Editing a minibinder against a hexosyltransferase

The target was a hexosyltransferase from Oesophagostomum dentatum, possibly a single domain of it.

Target sequence: MLAAYRWVHENHPRKFILKMDSDIVAFLDKIEPVLGNPSDKTVQCHPYTGTVPDRNSSSPWYVPESVYREYYLPDYCSGPLYLMSPAALAAILQVAPEEKVFEVEDAFFTGVLAAKAGVVMEKIRGIWVKKKESQPCVNNKGTVISYPIHSDDPARLTEAWKHLRQLRCRYPVEHFILTFLYND

Starting minibinder: MRVLVLDQDPDGSGSVTYVDDDTAVTVPFSPDDDRVELPVGDDLRIVVRTGPDGELFIEINDDLVVVYRRR

Predicted structure:
Amino acid sequence: MLAAYRWVHENHPRKFILKMDSDIVAFLDKIEPVLGNPSDKTVQCHPYTGTVPDRNSSSPWYVPESVYREYYLPDYCSGPLYLMSPAALAAILQVAPEEKVFEVEDAFFTGVLAAKAGVVMEKIRGIWVKKKESQPCVNNKGTVISYPIHSDDPARLTEAWKHLRQLRCRYPVEHFILTFLYND
Amino acid sequence: MRVLVLDQDPDGSGSVTYVDDDTAVTVPFSPDDDRVELPVGDDLRIVVRTGPDGELFIEINDDLVVVYRRR
Repeated sequence: MLAAYRWVHENHPRKFILKMDSDIVAFLDKIEPVLGNPSDKTVQCHPYTGTVPDRNSSSPWYVPESVYREYYLPDYCSGPLYLMSPAALAAILQVAPEEKVFEVEDAFFTGVLAAKAGVVMEKIRGIWVKKKESQPCVNNKGTVISYPIHSDDPARLTEAWKHLRQLRCRYPVEHFILTFLYND
Repeated sequence: MRVLVLDQDPDGSGSVTYVDDDTAVTVPFSPDDDRVELPVGDDLRIVVRTGPDGELFIEINDDLVVVYRRR
């Protein structure tokens, strides 16, 4: 991720960055209107607060005291999606060499580095982490920026298409949807 | 509704598909391609690239780049 973000900054220094995981659907028509001033140091997401670093070396989320000594992690953006201004990326990359990297990448970039860089975190709504039995919208109203999708079916495109049709917060013609199909 | 679908195999190759009510375009890509541009009208520019660690970068017009992380 550090190499990827450095490439984006070098080649697209004025563009907003949408970080996105492979197991979700993103609604690009809902992202364009929330783009703010590119000169503001902002990250927009669903925040995690009050998280304690996992000190167990057997954990996949292990954060050694040698790289981060505080009892609480700073507030950081949860996956599956966050939006970062170009000014925030530049500031994060400028402080990155001063910090020891740890494996919880979202907590490192949007937590530790963002805090050190003076990046402001803004909460946004509509980032869903679990599939619901009903639509995430209430009475065809509400905001959906991202929604989880399963990708273990051989007919993955057809399943994704069926699922997208269930997300009816507005008339379907108004959505611009981005999705990924990744084969293992 | 406009849908952009990226479909990728384990070797890093795949395709990008754009669909709306009037248009359906599919363009293949490989890890060896520098960039792939979708020919989708004048008001929408989409470029796909592979990043240094195998991420996908999707450039949407002039103001947004999507960094796709494999899970």

All structures and binding effects here are computed estimates that would need confirming by experiment.

Mutant 1. We begin with E59Q. The binder's E59 hydrogen-bonded to the target's H12 and formed a salt bridge with its K15. Introduced into this binder, the edit was a predicted setback for binding. Q59 still rested against H12 but made neither bond. Glutamine has nearly the shape of glutamate without its charge, so the charge probably mattered here.

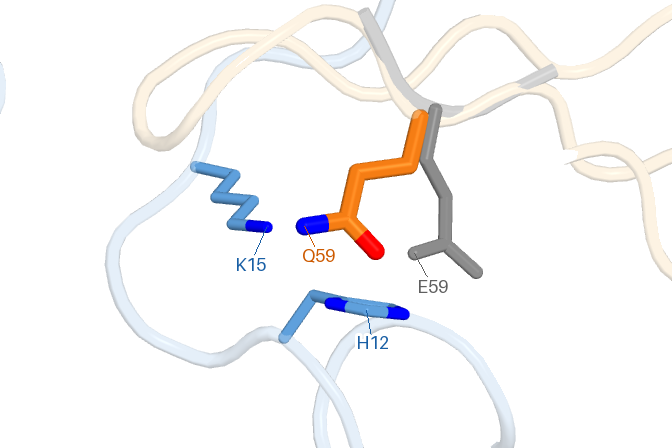
E59Q beside target H12 and K15, with the old side chain gray, the new one orange and the target's residues blue. Here and below, any dashes link polar atoms that lie close in one sampled model; some don't hold up in repeat predictions, and the text doesn't count them.

Mutant 2. Next came I46M, P52A and R70K. I46 grazed the target's F176, P52 lay against its A3 and A4, and R70 against its Y182. Relative to the running best, still the starting design, the set was predicted to be detrimental. M46 and A52 had no lasting contact, and K70 only brushed target S22. The E59 salt bridge also vanished, so several small losses may have added up.

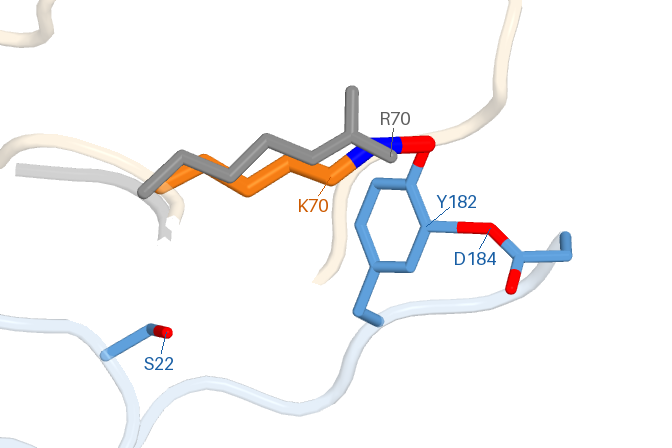
R70K with target S22, Y182 and D184.

Mutant 3. This one combined R2P, D9T and R70A. The backbone of R2 paired with target H175 and I177, D9 hydrogen-bonded to target N183, and R70 touched target Y182. All told, the variant was predicted to bind much more weakly. P2 sat against target D29, while T9 and A70 contributed little. Proline has no backbone NH to donate, which may have helped loosen the binder's first strand.

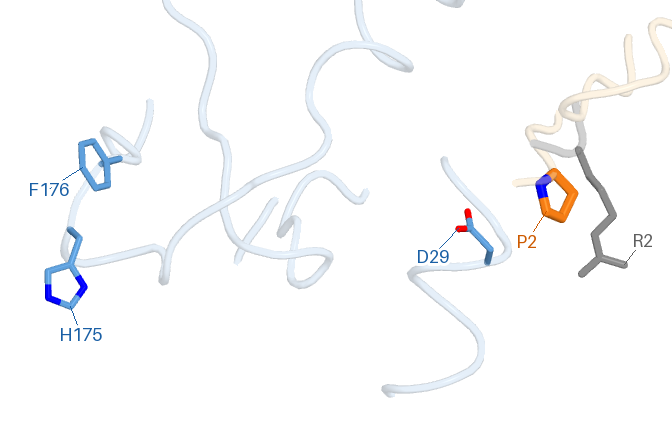
R2P with target D29, H175 and F176.

Mutant 4. The edits were E59Y, N61H and D62Y. E59 held the target's H12 and K15, and both loop residues skimmed that same lysine. Modelled binding dropped sharply, and no reliable placement of the binder emerged. Trading two acids for bulky rings beside a lysine was a plausible cause.

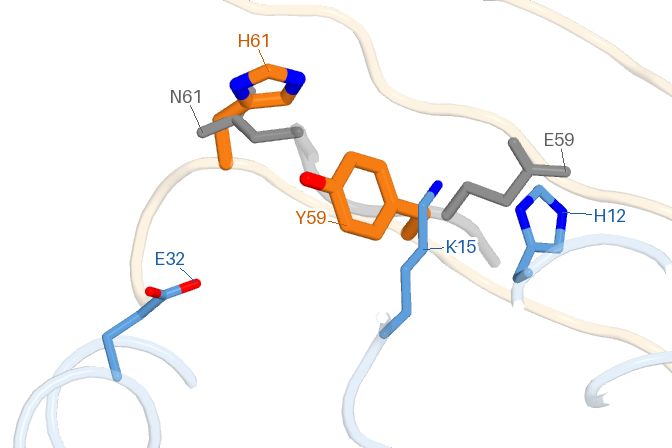
E59Y and N61H laid onto the earlier design's pose, with target H12, K15 and E32.

Mutant 5. Here we had M1R, G54D and Y68H. The binder's M1 leaned on target I177, Y68 on target S22 and F180, and G54 had no regular partner. Together, the edits were expected to weaken the complex greatly. The binder found no convincing pose, so there were no contacts to show which edit was responsible.

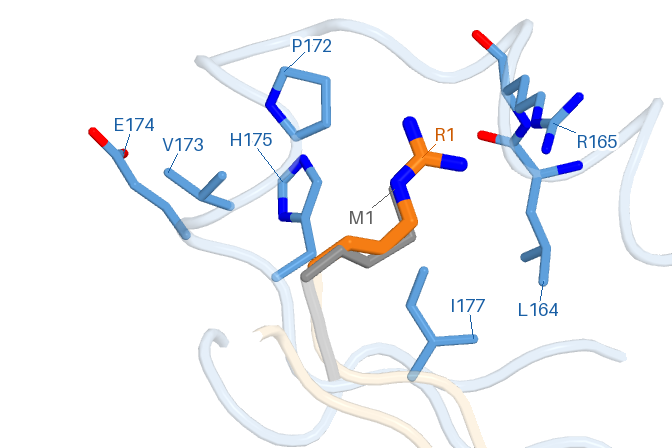
M1R laid onto the earlier design's pose, with target residues including R165, H175 and I177.

Mutant 6. Now take F57H, L64F and R69G. F57 covered target A4, W7 and V8, and L64 met target F16. R69 made backbone hydrogen bonds to target M20 and S22 and a salt bridge to its E105. The predicted direction for binding was steeply downward. H57 kept only W7, G69 lost its bonds, and the pose shifted, bringing R2 to target L28 and D29. F64 reached target F16, L18, L28, I31 and L35, but those extra contacts evidently could not rescue the set.

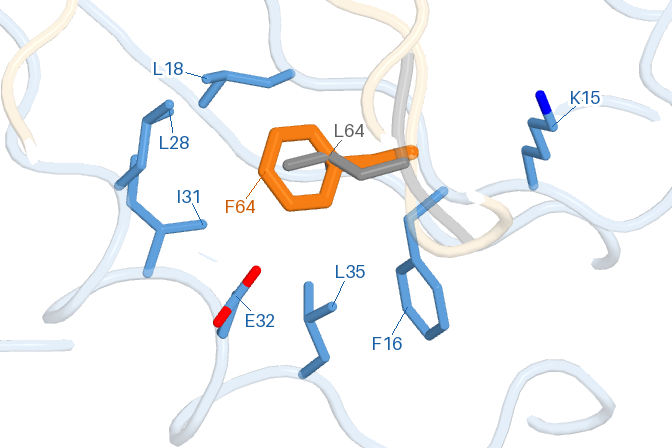
L64F with target F16, L18, L28, I31 and L35.

Mutant 7. The edits were R2E, L4S and F57E. R2 and L4 paired through their backbones with the target stretch from H175 to T179, and F57 covered target A4, W7 and V8. In this binder, they were a computed setback. E2 and S4 merely skimmed that stretch, and E57 lost A4. Polar side chains probably made poor substitutes for leucine and phenylalanine against nonpolar surfaces.

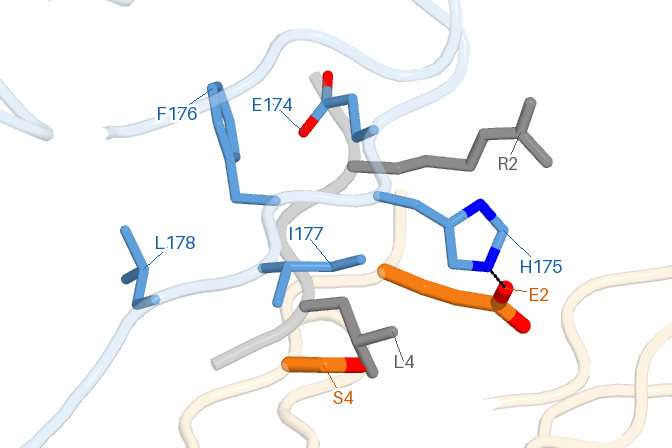
R2E and L4S beside the target stretch from E174 to L178.

Mutant 8. P10E changed a loop proline that rested on target D184. Compared with the running best, it was predicted to harm binding. E10 made no persistent contact, and R2 and L4 each lost a backbone pairing with the target. A more flexible loop, or an acid near D184, might have unsettled the adjoining strand.

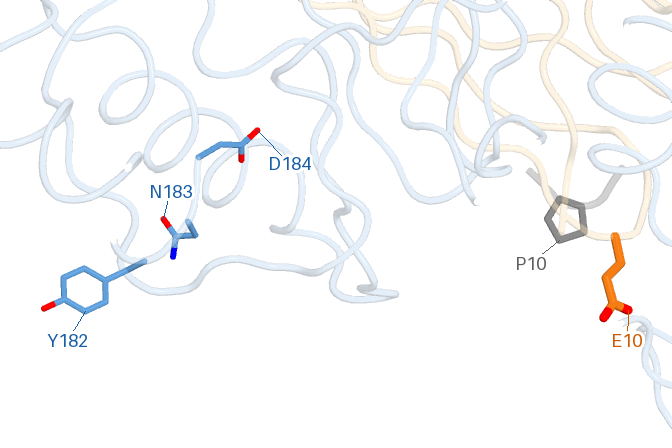
P10E with target Y182, N183 and D184.

Mutant 9. Then came M1I, P52W and R71H. The binder's M1 touched target I177, P52 touched target A3 and A4, and R71 formed a salt bridge with target D21. Overall, this variant was predicted to bind more weakly. I1 lost contact, W52 lay on target A3 and W7, and H71 hydrogen-bonded to the backbone of target S22 but gave up the salt bridge. Histidine is shorter and mostly uncharged, so it probably suited D21 less well.

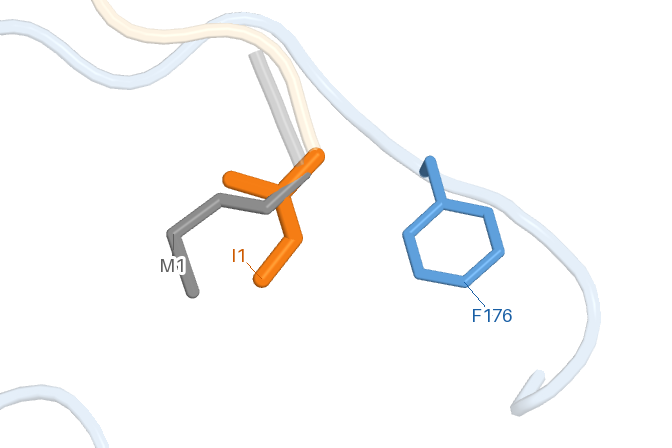
M1I near target F176, with the old binder laid onto the new pose.

Mutant 10. This set was L4W, Q8W and L64E. L4 lay on target L178, Q8 grazed target L181 and N183, and L64 met target F16. Binding fell steeply in the model, with no dependable pose. The two large rings may have crowded the interface, or the acid may have been unwelcome in nonpolar surroundings.

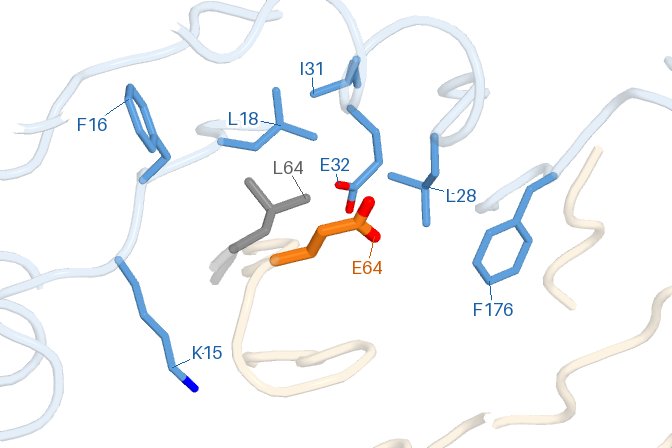
L64E laid onto the earlier design's pose, with target F16, L18, I31 and E32.

Mutant 11. Next were F57A, I58Y and L64A. F57 covered target A4, W7 and V8, L64 touched target F16, and I58 had no consistent target contact. These edits were expected to leave a far weaker complex, and the binder could not be placed reliably. The alanines removed much of two hydrophobic contact points, though the tyrosine could also have disturbed the fold.

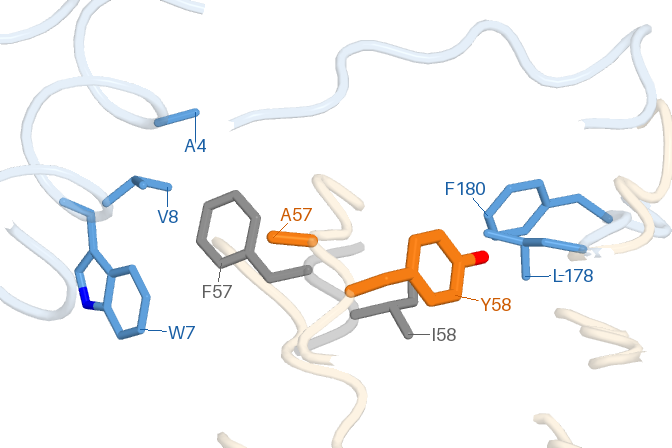
F57A and I58Y laid onto the earlier design's pose, with target A4, W7, V8 and F180.

Mutant 12. L64K changed only the leucine facing target F16. Predicted binding headed sharply downward, again without a trustworthy pose. This time one edit sufficed, presumably by putting a charge into a hydrophobic site. Phenylalanine, glutamate and alanine had also fared badly there, although alongside other edits, which suggested that both size and nonpolar character mattered.

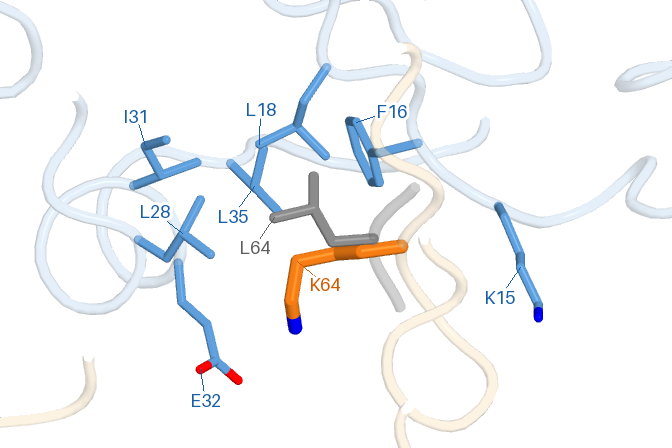
L64K with target F16, L18, L28, I31 and L35.

Mutant 13. The edits were L44W, Y68H and R69V. L44 touched target F176, and Y68 target S22 and F180. R69 lay on the target's M1 and K19 and bonded to its M20, S22 and E105. Introduced together, they were a predicted improvement and became the running best. W44 kept F176 and added target L28, D29 and E32, H68 kept the tyrosine's partners, and V69 retained only the target's M1. The broad tryptophan ring may have outweighed the lost bonds, but no edit was tested alone. Y68H had also been in mutant 5, so a whole set's result need not apply to each member.

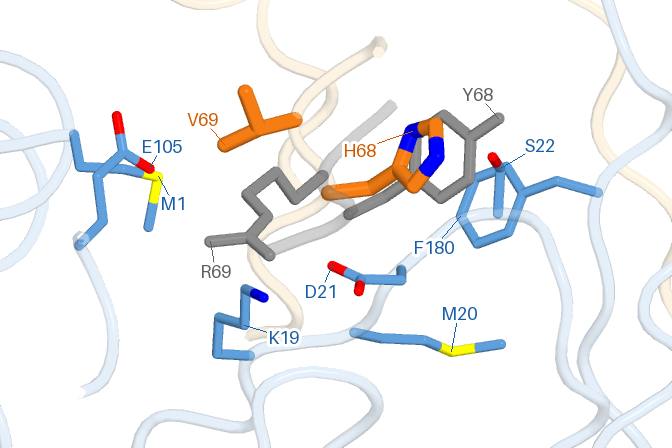
R69V and Y68H with target M1, K19, M20, S22, E105 and F180.

Mutant 14. Onto that new background went D9P, L56R and V65A. D9 brushed target N183, and L56 lay on target F180. V65 sat against target K15 and I17 while its backbone paired with F16 and L18. Relative to the running best, the set was predicted to be highly detrimental. The pose shifted, P9 and R56 had no stable contacts, and A65 kept only its backbone bonds. Strand pairing was apparently not enough without the surrounding hydrophobic packing.

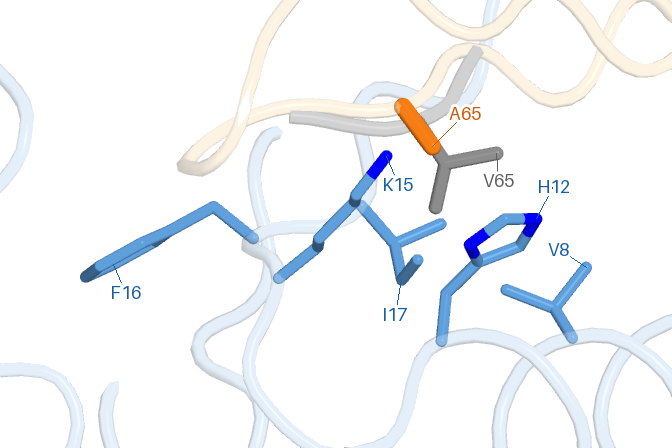
V65A with target K15, F16 and I17.

Mutant 15. This one carried L6I, V65F and V69S. L6 paired with target T179 and L181, V65 lay on target K15 and I17, and V69 on the target's M1. All told, it was predicted to bind about as well as the running best, and was not carried forward. In a shifted pose, I6 met target M20, F65 spread over target W7, V8, H12 and K15, and S69 hydrogen-bonded to target K19 and M20. E59 lost its hydrogen bond and salt bridge, so gains and losses may have cancelled.

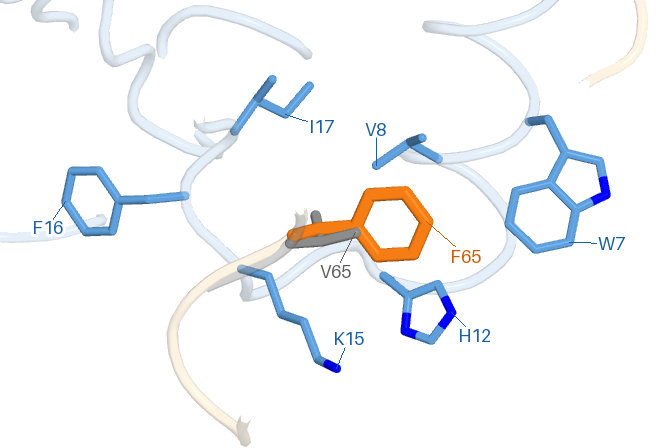
V65F with target W7, V8, H12 and K15.

Mutant 16. I60M replaced an isoleucine that rested on target L28. Modelled binding dropped a long way. The binder took up a different pose, with M60 against target S22. Both side chains are hydrophobic, so shape was the likelier issue, since branched isoleucine supports a strand better than flexible methionine does.

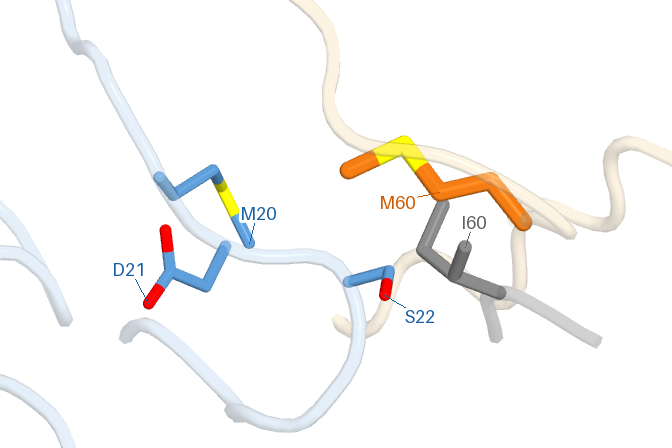
I60M with target M20, D21 and S22, the old binder laid onto the new pose.

Mutant 17. R70P changed an arginine that by now only grazed target N183. The edit was expected to strengthen the complex, and it became the running best. P70 itself made no lasting contact. The pose shifted, the binder's M1 meeting target F27 and its R2 bonding to target L28 and D29, while L4 lost its pairing with target T179. Proline may have acted by stiffening the binder's tail. Similar shifts had appeared in mutants 6, 14 and 15, so the new contacts alone did not explain the gain.

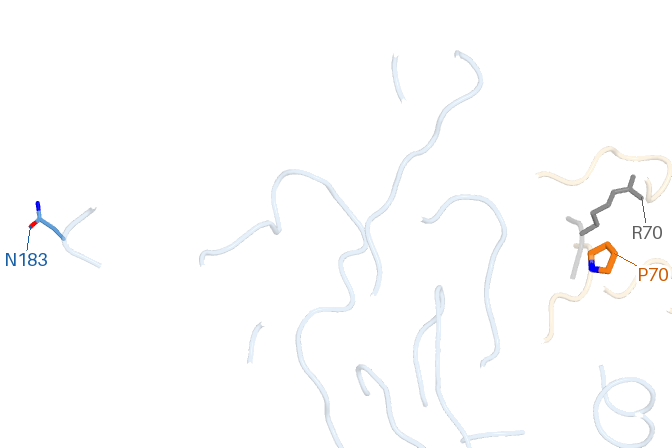
R70P near target N183.

Mutant 18. The edits were R2W, L4V and W44H. R2 bonded to the backbone of target L28 and D29, L4 paired with target A26 and touched L28, and W44 covered target L28 and E32. The computed direction was steeply downward. W2 moved to target F176, V4 to target L178, and H44 lost contact. All three positions had gathered around target L28, and breaking up that cluster probably cost the most.

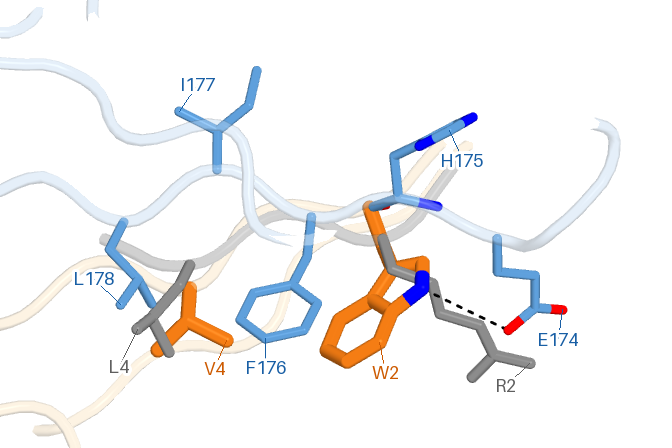
R2W and L4V beside target E174 to L178, with the old binder laid onto the new pose.

The best design overall was mutant 17, carrying L44W, Y68H, R69V and R70P. It had a confidently modelled interface and was predicted to bind far better than the start.

Final minibinder: MRVLVLDQDPDGSGSVTYVDDDTAVTVPFSPDDDRVELPVGDDWRIVVRTGPDGELFIEINDDLVVVHVPR

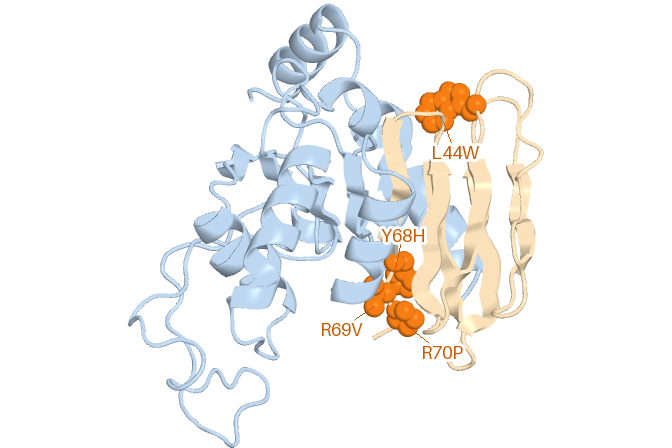
The final complex, with the target pale blue, the binder pale orange and the side chains that differ from the start as orange spheres.

So what did this target want? The predictions favored two stretches of backbone pairing: binder D63, V65 and V67 with target F16, L18 and M20, and binder R2 and L4 with target L28 and A26. Around these they favored hydrophobic side chains. The binder's L64 met target F16, its F57 covered A4, W7 and V8, and its M1 and V3 lay on F27 and W161. Its L4, W44 and I60 gathered on target L28. The evidence was most direct for leucine at 64 and isoleucine at 60, where single edits were tested.

At the edges, the predictions favored an acid at binder position 59 facing target K15, proline at 70 and, less certainly, arginine at 71 facing target D21. They argued against charge at 64, methionine at 60 and, on the evidence of combined edits, small or polar residues at 57 and alanine at 65.